# Designing an antibody against a GIY-YIG nuclease family protein

The target is a GIY-YIG nuclease family protein from Eubacteriales, possibly a single domain of it: MEWTLYLLKCADGSIYTGITKDLERRLRNHQEGKGAKYTRGRHPFSLHFTYKGLTYRQALQLEYIIRRLPHDKKEDLARYGTDYVLGLLTEK

The starting antibody Fv, numbered sequentially along its heavy (H:) and light (L:) chains, is: VH: EVQLQQSGAELVKAGASVKLSCPASGLSSKFSLAHWVKQRPEQGLEWIGRISFLLGETKFDPKFQGKATITADTSSNTAYLQLSSLTSEDTAVYYCARVRRYHLAYWGQGTTLTVSS VL: DIQMTQSSSSFSVSLGDRVTITCKATEDGSKGLAWYQQKPGSAPRLLISGASKLETGVPSRFSGSGSGKDYTLSITSLQTEDVATYYCQQESSTSTTFGGGTKLEIK

Folding the sequences together gives this model.
């Protein structure tokens, strides 16, 4: 089964990280206020980053890693991709 | 101490394939990214591509699409470069490198590949 | 795709000189910009990361600067062991690209 990691940029500039098997449905839920509590009231959203074709385990590992990043590193993700983030973690 | 010990020099006939190896020690494979870089005699560095050990995902410079295949074995902490349909243009030193933060901090010693007719 | 241009393929230099090597990127990327030193017969060595961060063990006479698309590597007092070829490199989400290299030669 194919999982997608995604980042939403909210109207206030904050960034939400999630994973899903159905990105279109999940995005509709966020836009309709049925998504995560974090995104409620922060419409409109833009899709900041996606990474498709993941196993469930890979998606979870990336979600955990990325959620713990400072905002500026989450911003950098769209530009440099997951390699940038993974490279930061090779120090530990 | 991080060490990348690349496989030894290769002499291979044109038209054949070769698989180069780059085992690493002193660093974890889990989040590791391995890159491969080509350098022809008296020429500059050419990025071939890289692999994420975590994801198994590869990325390549367009000029190496179809020429190069990169794989990794997490249990042995080894990255591999396979080159197909070899020509004289493939004669070069091939370096592997591992990322720290976001740059190529750790380099192997290089493997010399010579392609003969 | 990012492309990297180094403005000179070689410099003739003297011991003690201040040497400046430039690199021009087609896209902004100071966090992705690095400099490498390569001596004959050896693998490249990372000198500068993030355009300006000196790597551990690199002499303080080396420094990097720049922003946007224009970057420099400086050596403030050239030593014999600094005779090498220097490469800039930029990384993006899709690729990485090396500059063509700048070779330093003692005159």
């Amino acid at each position: 089964m194919e999982w997608t990691l995604y980042l939403l940029k909210c109207a206030d500039g904050s960034i939400y990280t999630g994973i899903t098997k159905d990105l279109e449905r999940r995005l509709r839920n966020h836009q309709e206020g049925k998504g995560a509590k974090y995104t409620r009231g922060r419409h409109p959203f833009s899709l900041h980053f996606t990474y498709k074709g993941l196993t469930y385990r890979q998606a979870l590992q990336l979600e955990y890693i990325i959620r713990r990043l400072p905002h500026d590193k989450k911003e950098d993700l769209a530009r440099y991709g997951t390699d940038y983030v993974l490279g930061l973690l090779t120090e530990k | 101490e991080v060490q990348l010990q690349q496989s030894g020099a290769e002499l291979v006939k044109a038209g054949a394939s070769v698989k180069l190896s780059c085992p690493a020690s002193g660093l974890s494979s889990k989040f590791s990214l391995a890159h491969w870089v080509k350098q022809r005699p008296e020429q500059g560095l050419e990025w071939i591509g890289r692999i994420s050990f975590l994801l198994g995902e590869t990325k390549f410079d367009p000029k190496f699409q179809g020429k190069a295949t990169i794989t990794a074995d997490t249990s042995s902490n080894t990255a591999y470069l396979q080159l197909s349909s070899l020509t004289s243009e493939d004669t070069a030193v091939y370096y592997c490198a591992r990322v720290r933060r976001y740059h190529l901090a750790y380099w192997g010693q290089g493997t010399t590949l010579t392609v003969s007719s | 795709d990012i492309q990297m241009t180094q403005s000179s393929s070689s410099f003739s230099v003297s011991l003690g000189d201040r040497v400046t090597i430039t690199c021009k990127a087609t896209e902004d990327g100071s966090k992705g910009l690095a400099w490498y030193q390569q001596k004959p017969g050896s693998a490249p060595r990372l000198l500068i990361s993030g355009a300006s961060k000196l790597e551990t063990g690199v002499p303080s006479r080396f420094s990097g600067s720049g922003s946007g698309k224009d970057y420099t590597l400086s050596i403030t007092s050239l030593q014999t062991e600094d005779v090498a070829t220097y490469y800039c490199q930029q990384e993006s989400s899709t690729s990485t690209t090396f500059g063509g290299g700048t070779k330093l030669e003692i005159k």

All structures and binding effects here are predicted by computer, not measured.

## CDR-H1 and its neighbors

What do H:K30R and L:G29A do together? The variant ranks level with the template, the best design so far, which remains unchanged. Neither side chain at H:30 holds a steady contact, and L:A29 loses glycine's faint touch on the target's R79 and Y80 (target residues carry no prefix).

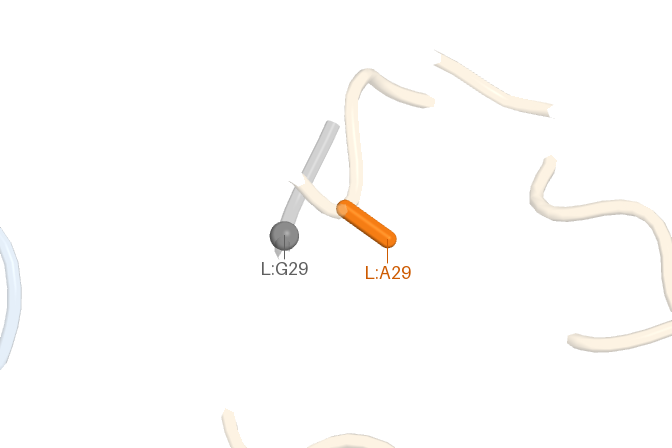
L:G29A, with the old binder overlaid on the new pose and no target residue close enough to draw; close-ups show old side chains in gray, new ones in orange and target residues in blue. Dashes in these pictures mark polar contacts in a single prediction; the text goes by what most predictions agree on, which may be fewer bonds.

How does the pair H:L33Y and H:L55W fare? It ranks lower. In the template, H:L33 rests against D83 and L86, while H:L55 fits against Y51, Q58 and L62. The larger rings may crowd these sites, but the variant's placement is too uncertain to tell.

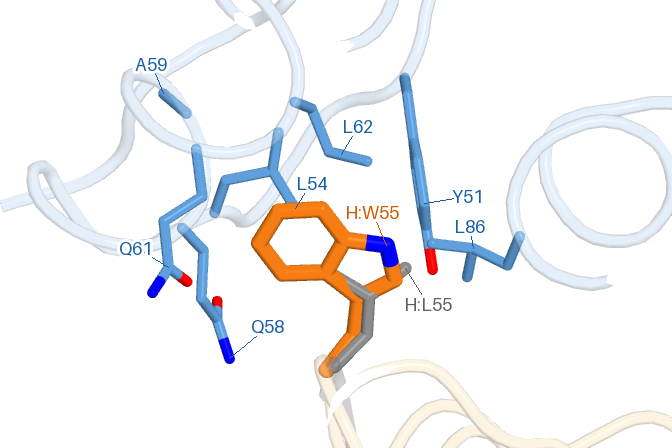
H:L55W overlaid on the earlier design's pose, near Y51, Q58, L62 and L86.

What about H:L33W with L:G32E? The predicted effect is negative, again without a reliable pose. Tryptophan adds bulk beside D83 and L86, and glutamate puts a charge where glycine only grazes Y80. Either could be responsible.

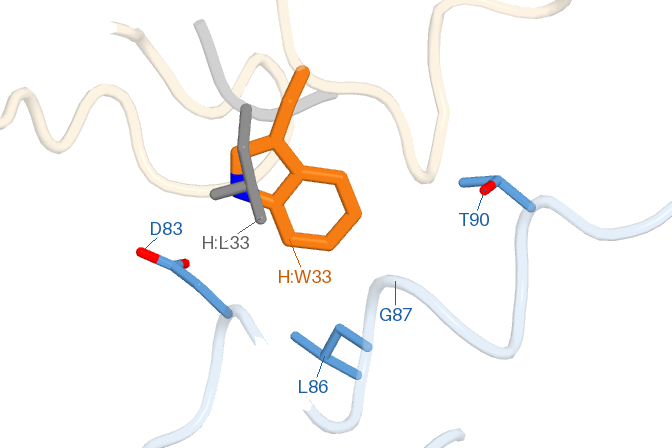
H:L33W beside D83, L86, G87 and T90.

## The CDR3 loops and the surface around D83

What happens with H:R101N and L:S92L? The modelled interface improves, and this becomes the template. H:N101 keeps a backbone hydrogen bond to G87 but gives up arginine's bond to L88 and salt bridge to E91. L:L92 lies against R79 and Y80, where serine hardly reached, so new nonpolar contact may outweigh those losses.

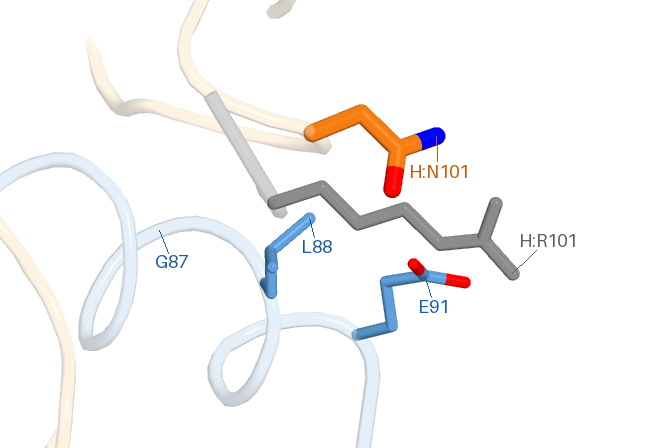
H:R101N near G87, L88 and E91.

How do H:L33I, L:E91H and L:T94N change things? Together they are predicted to stabilize the complex, and all are carried forward. H:I33 retains leucine's contacts with D83 and L86. Histidine removes a negative charge near D83, probably easing repulsion. L:N94 hydrogen-bonds to Y80, T82 and D83, where threonine had no steady contact. Their individual shares cannot be separated.

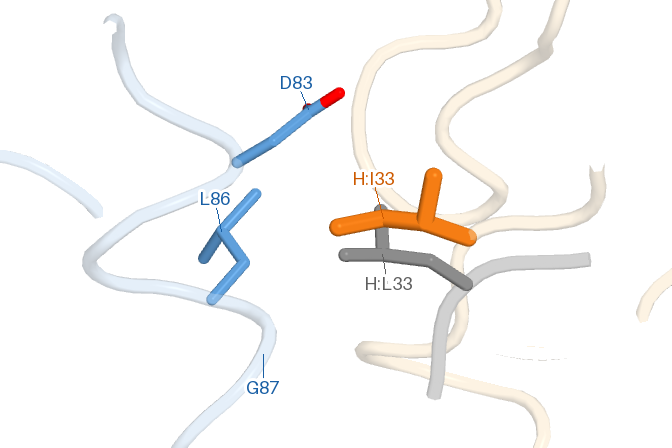
H:L33I next to D83, L86 and G87.

Where do H:I33M and H:L54E lead? To a lower rank. Methionine keeps the contacts with D83 and L86. H:E54 hydrogen-bonds to Q58 but loses leucine's contact with L86, and H:F31 slips off I65. A carboxylate plausibly suits this greasy patch poorly.

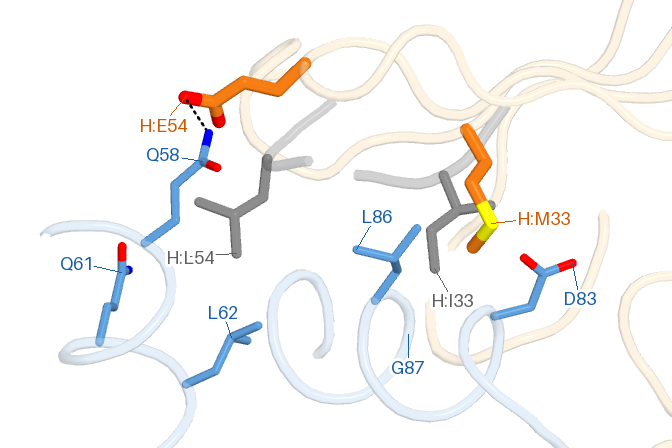
H:I33M and H:L54E among Q58, L62, D83 and L86.

What comes of H:I33F with H:N101R? The predicted effect is neutral, so the template stands. Phenylalanine still meets D83 and L86, showing that a ring can fit here. The restored arginine trades the backbone bond to G87 for one to T90, without recovering its salt bridge to E91.

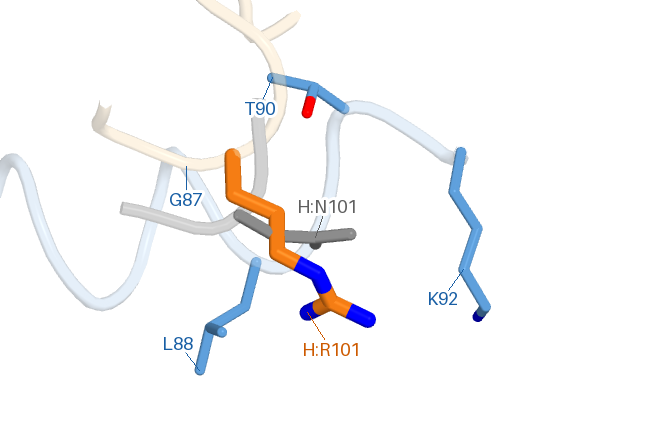
H:N101R with G87, L88, T90 and K92.

## Around Y80 and G87

How does the complex respond to H:S32V and L:G32L? The pair is predicted to destabilize it. Valine loses serine's slight touch on T90, while leucine gains contact with Y80 and Y84. These contacts do not explain the decline, though both variants replacing L:G32 fare worse, hinting that glycine suits the loop.

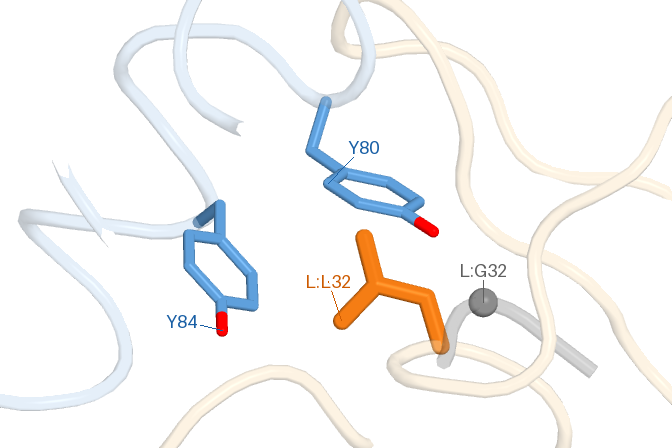
L:G32L facing Y80 and Y84.

What follows from L:L92D and L:S93N? The modelled interface deteriorates. Aspartate stays against R79 but loses leucine's contact with Y80. L:N93 touches Y80 and G81, yet lacks serine's backbone bond to Y80, and neighboring L:N94 loses backbone bonds to Y80 and T82. The loop seems to depend on that close pairing.

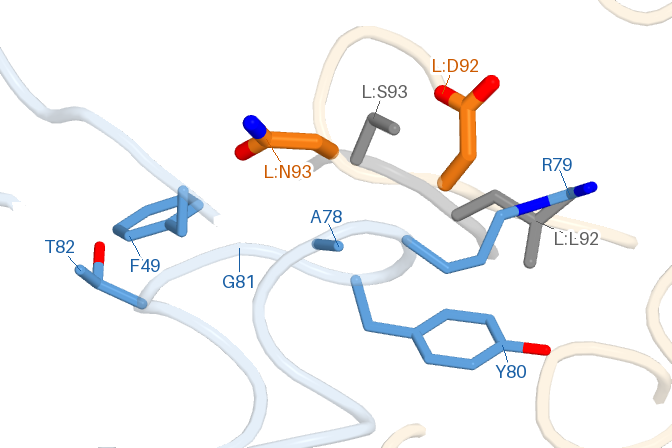
L:L92D and L:S93N along R79, Y80, G81 and T82.

What is the effect of H:V99I plus L:G29L? This variant ranks below the template. H:I99 preserves valine's backbone bond to T90, and L:L29, like glycine, only brushes the target. Nearby, L:S30 gains contact with R79, but L:K31 loses its salt bridge to D76 and its contact with Y80, possibly a costly rearrangement.

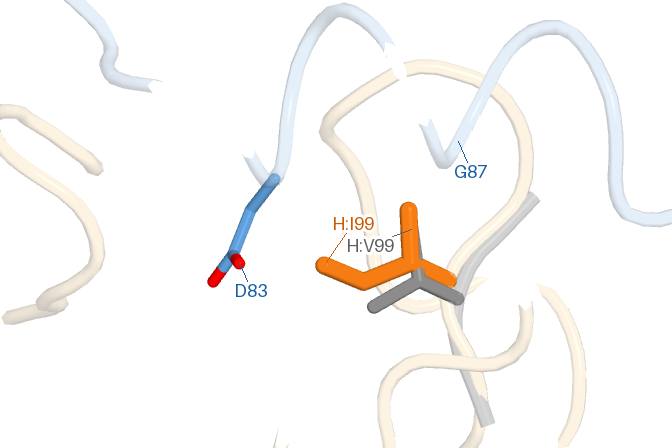
H:V99I near D83 and G87.

## The Q58 helix and the L86 patch

How do H:L54F and H:Y102L perform? The predicted effect is positive, and both enter the template. H:F54 keeps the backbone bond to Q58 and extends leucine's contact with L86 across Q58, Q61 and L62, so its ring probably covers the patch more fully. H:L102 sits against Y80 and Y84, whereas tyrosine met Y84 and L88 and hydrogen-bonded to K73.

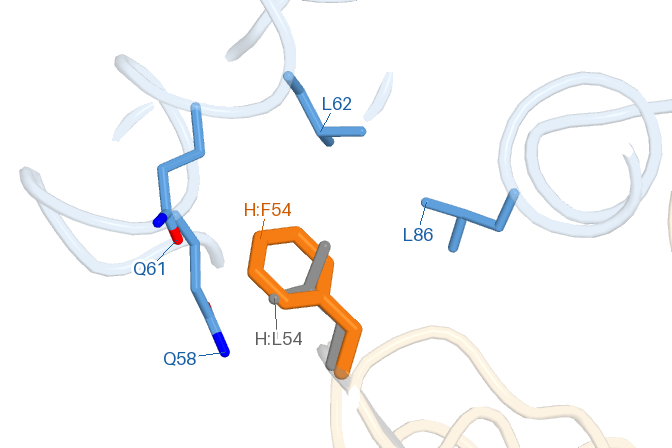
H:L54F with Q58, Q61, L62 and L86.

What do H:R50H and H:E57F bring? They are predicted to destabilize the complex. Histidine reduces the salt bridge with D83 to a hydrogen bond. H:F57 touches Y51 and G53 but cannot form glutamate's hydrogen bond to Y51. Both positions may need their original polar partnerships.

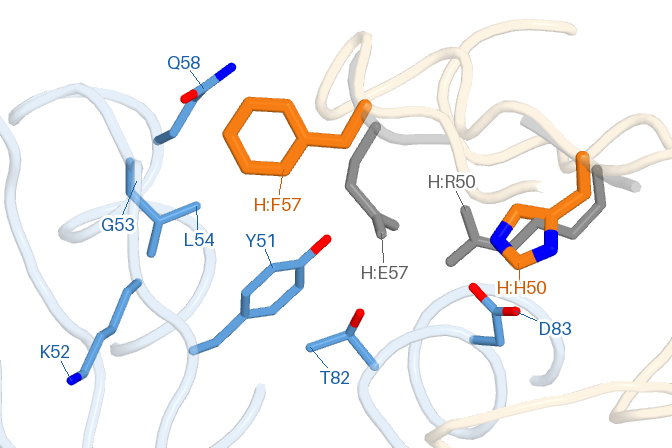
H:R50H and H:E57F near Y51, G53 and D83.

How does H:F31P combine with L:L92I? The variant ranks lower. Proline contacts L89 and T90 but abandons phenylalanine's hold on L86, and H:F54 loses its contacts with Q58. Since L:I92 still meets R79 and Y80, proline is the likelier cause, though it is not tested alone.

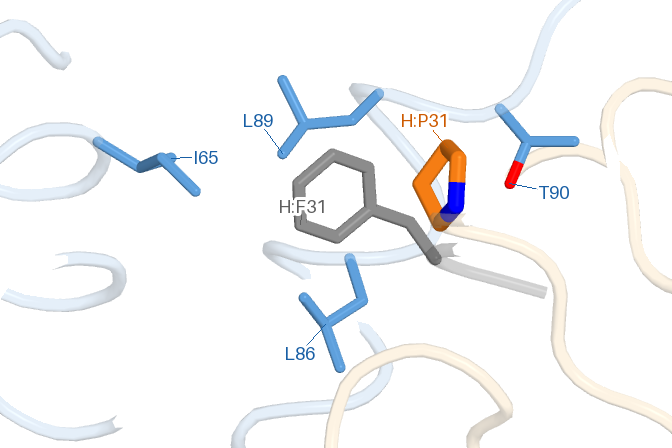
H:F31P among I65, L86, L89 and T90.

## From T90 to the CDR-L3 loop

What results from H:L27I, H:I33F and H:N101G? The rank is essentially unchanged, and the template is retained. H:I27 loses a marginal touch on T90, H:F33 keeps D83 and L86, and glycine's backbone bonds to T90 instead of G87. With both arginine and glycine tolerated alongside H:F33, the side chain at H:101 appears to matter little.

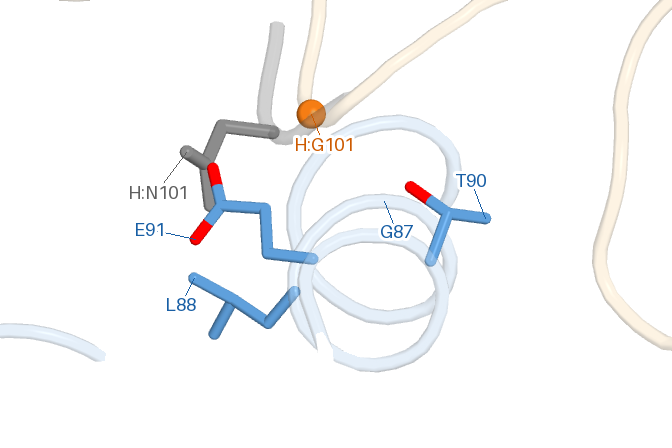
H:N101G beside G87, L88, T90 and E91.

And what of L:H91R with L:S93R? The modelled interface improves, and both substitutions are kept. L:R91 exchanges histidine's contact with D83 and bond to Y80 for a salt bridge to D83. L:R93 preserves the backbone pairing with R79 and Y80. The progression from glutamate through histidine to arginine suggests that L:91 benefits from complementing D83's charge, although no variant isolates this.

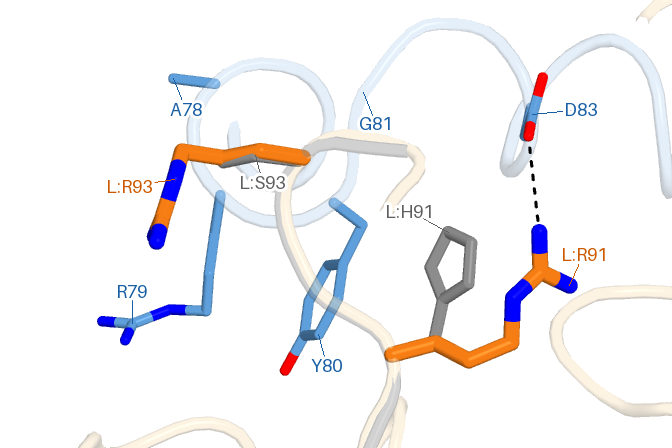
L:H91R and L:S93R with R79, Y80, G81 and D83.

## What this target wants

That last variant is the best overall, ranking far above the start with a confidently predicted interface: VH: EVQLQQSGAELVKAGASVKLSCPASGLSSKFSIAHWVKQRPEQGLEWIGRISFFLGETKFDPKFQGKATITADTSSNTAYLQLSSLTSEDTAVYYCARVRNLHLAYWGQGTTLTVSS VL: DIQMTQSSSSFSVSLGDRVTITCKATEDGSKGLAWYQQKPGSAPRLLISGASKLETGVPSRFSGSGSGKDYTLSITSLQTEDVATYYCQQRLRNSTTFGGGTKLEIK

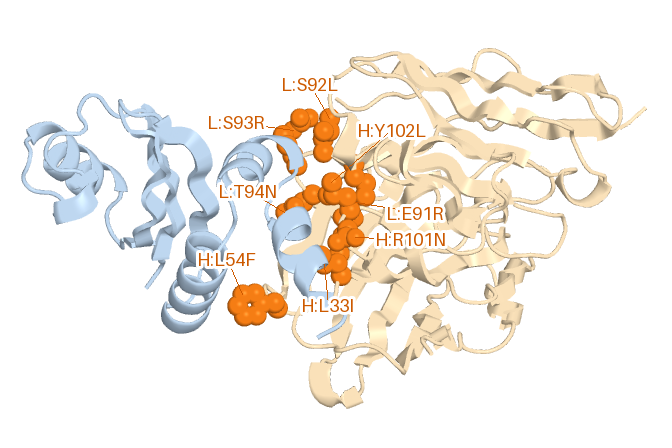
The final complex, with the target in pale blue, the binder in pale orange and side chains that differ from the start as orange spheres.

The predictions favor nonpolar cover over L86 and its surroundings: phenylalanine at H:31 and H:54, leucine at H:55, and isoleucine or phenylalanine at H:33. Around Y80, they favor leucine at L:92 and H:102, with L:93 and L:N94 hydrogen-bonding to the backbone from R79 to D83.

The acidic residues are best met by positive charges: H:R50 and L:R91 for D83, L:K31 for D72 and D76, and H:R100 for E91. H:E57 supplies a hydrogen bond to Y51.

Since substitutions come in groups, the cautions are tentative. The predictions disfavor acids at H:54, L:91 and L:92, tyrosine or tryptophan at H:33, proline at H:31, replacing L:G32, and giving up the polar contacts of H:R50 and H:E57.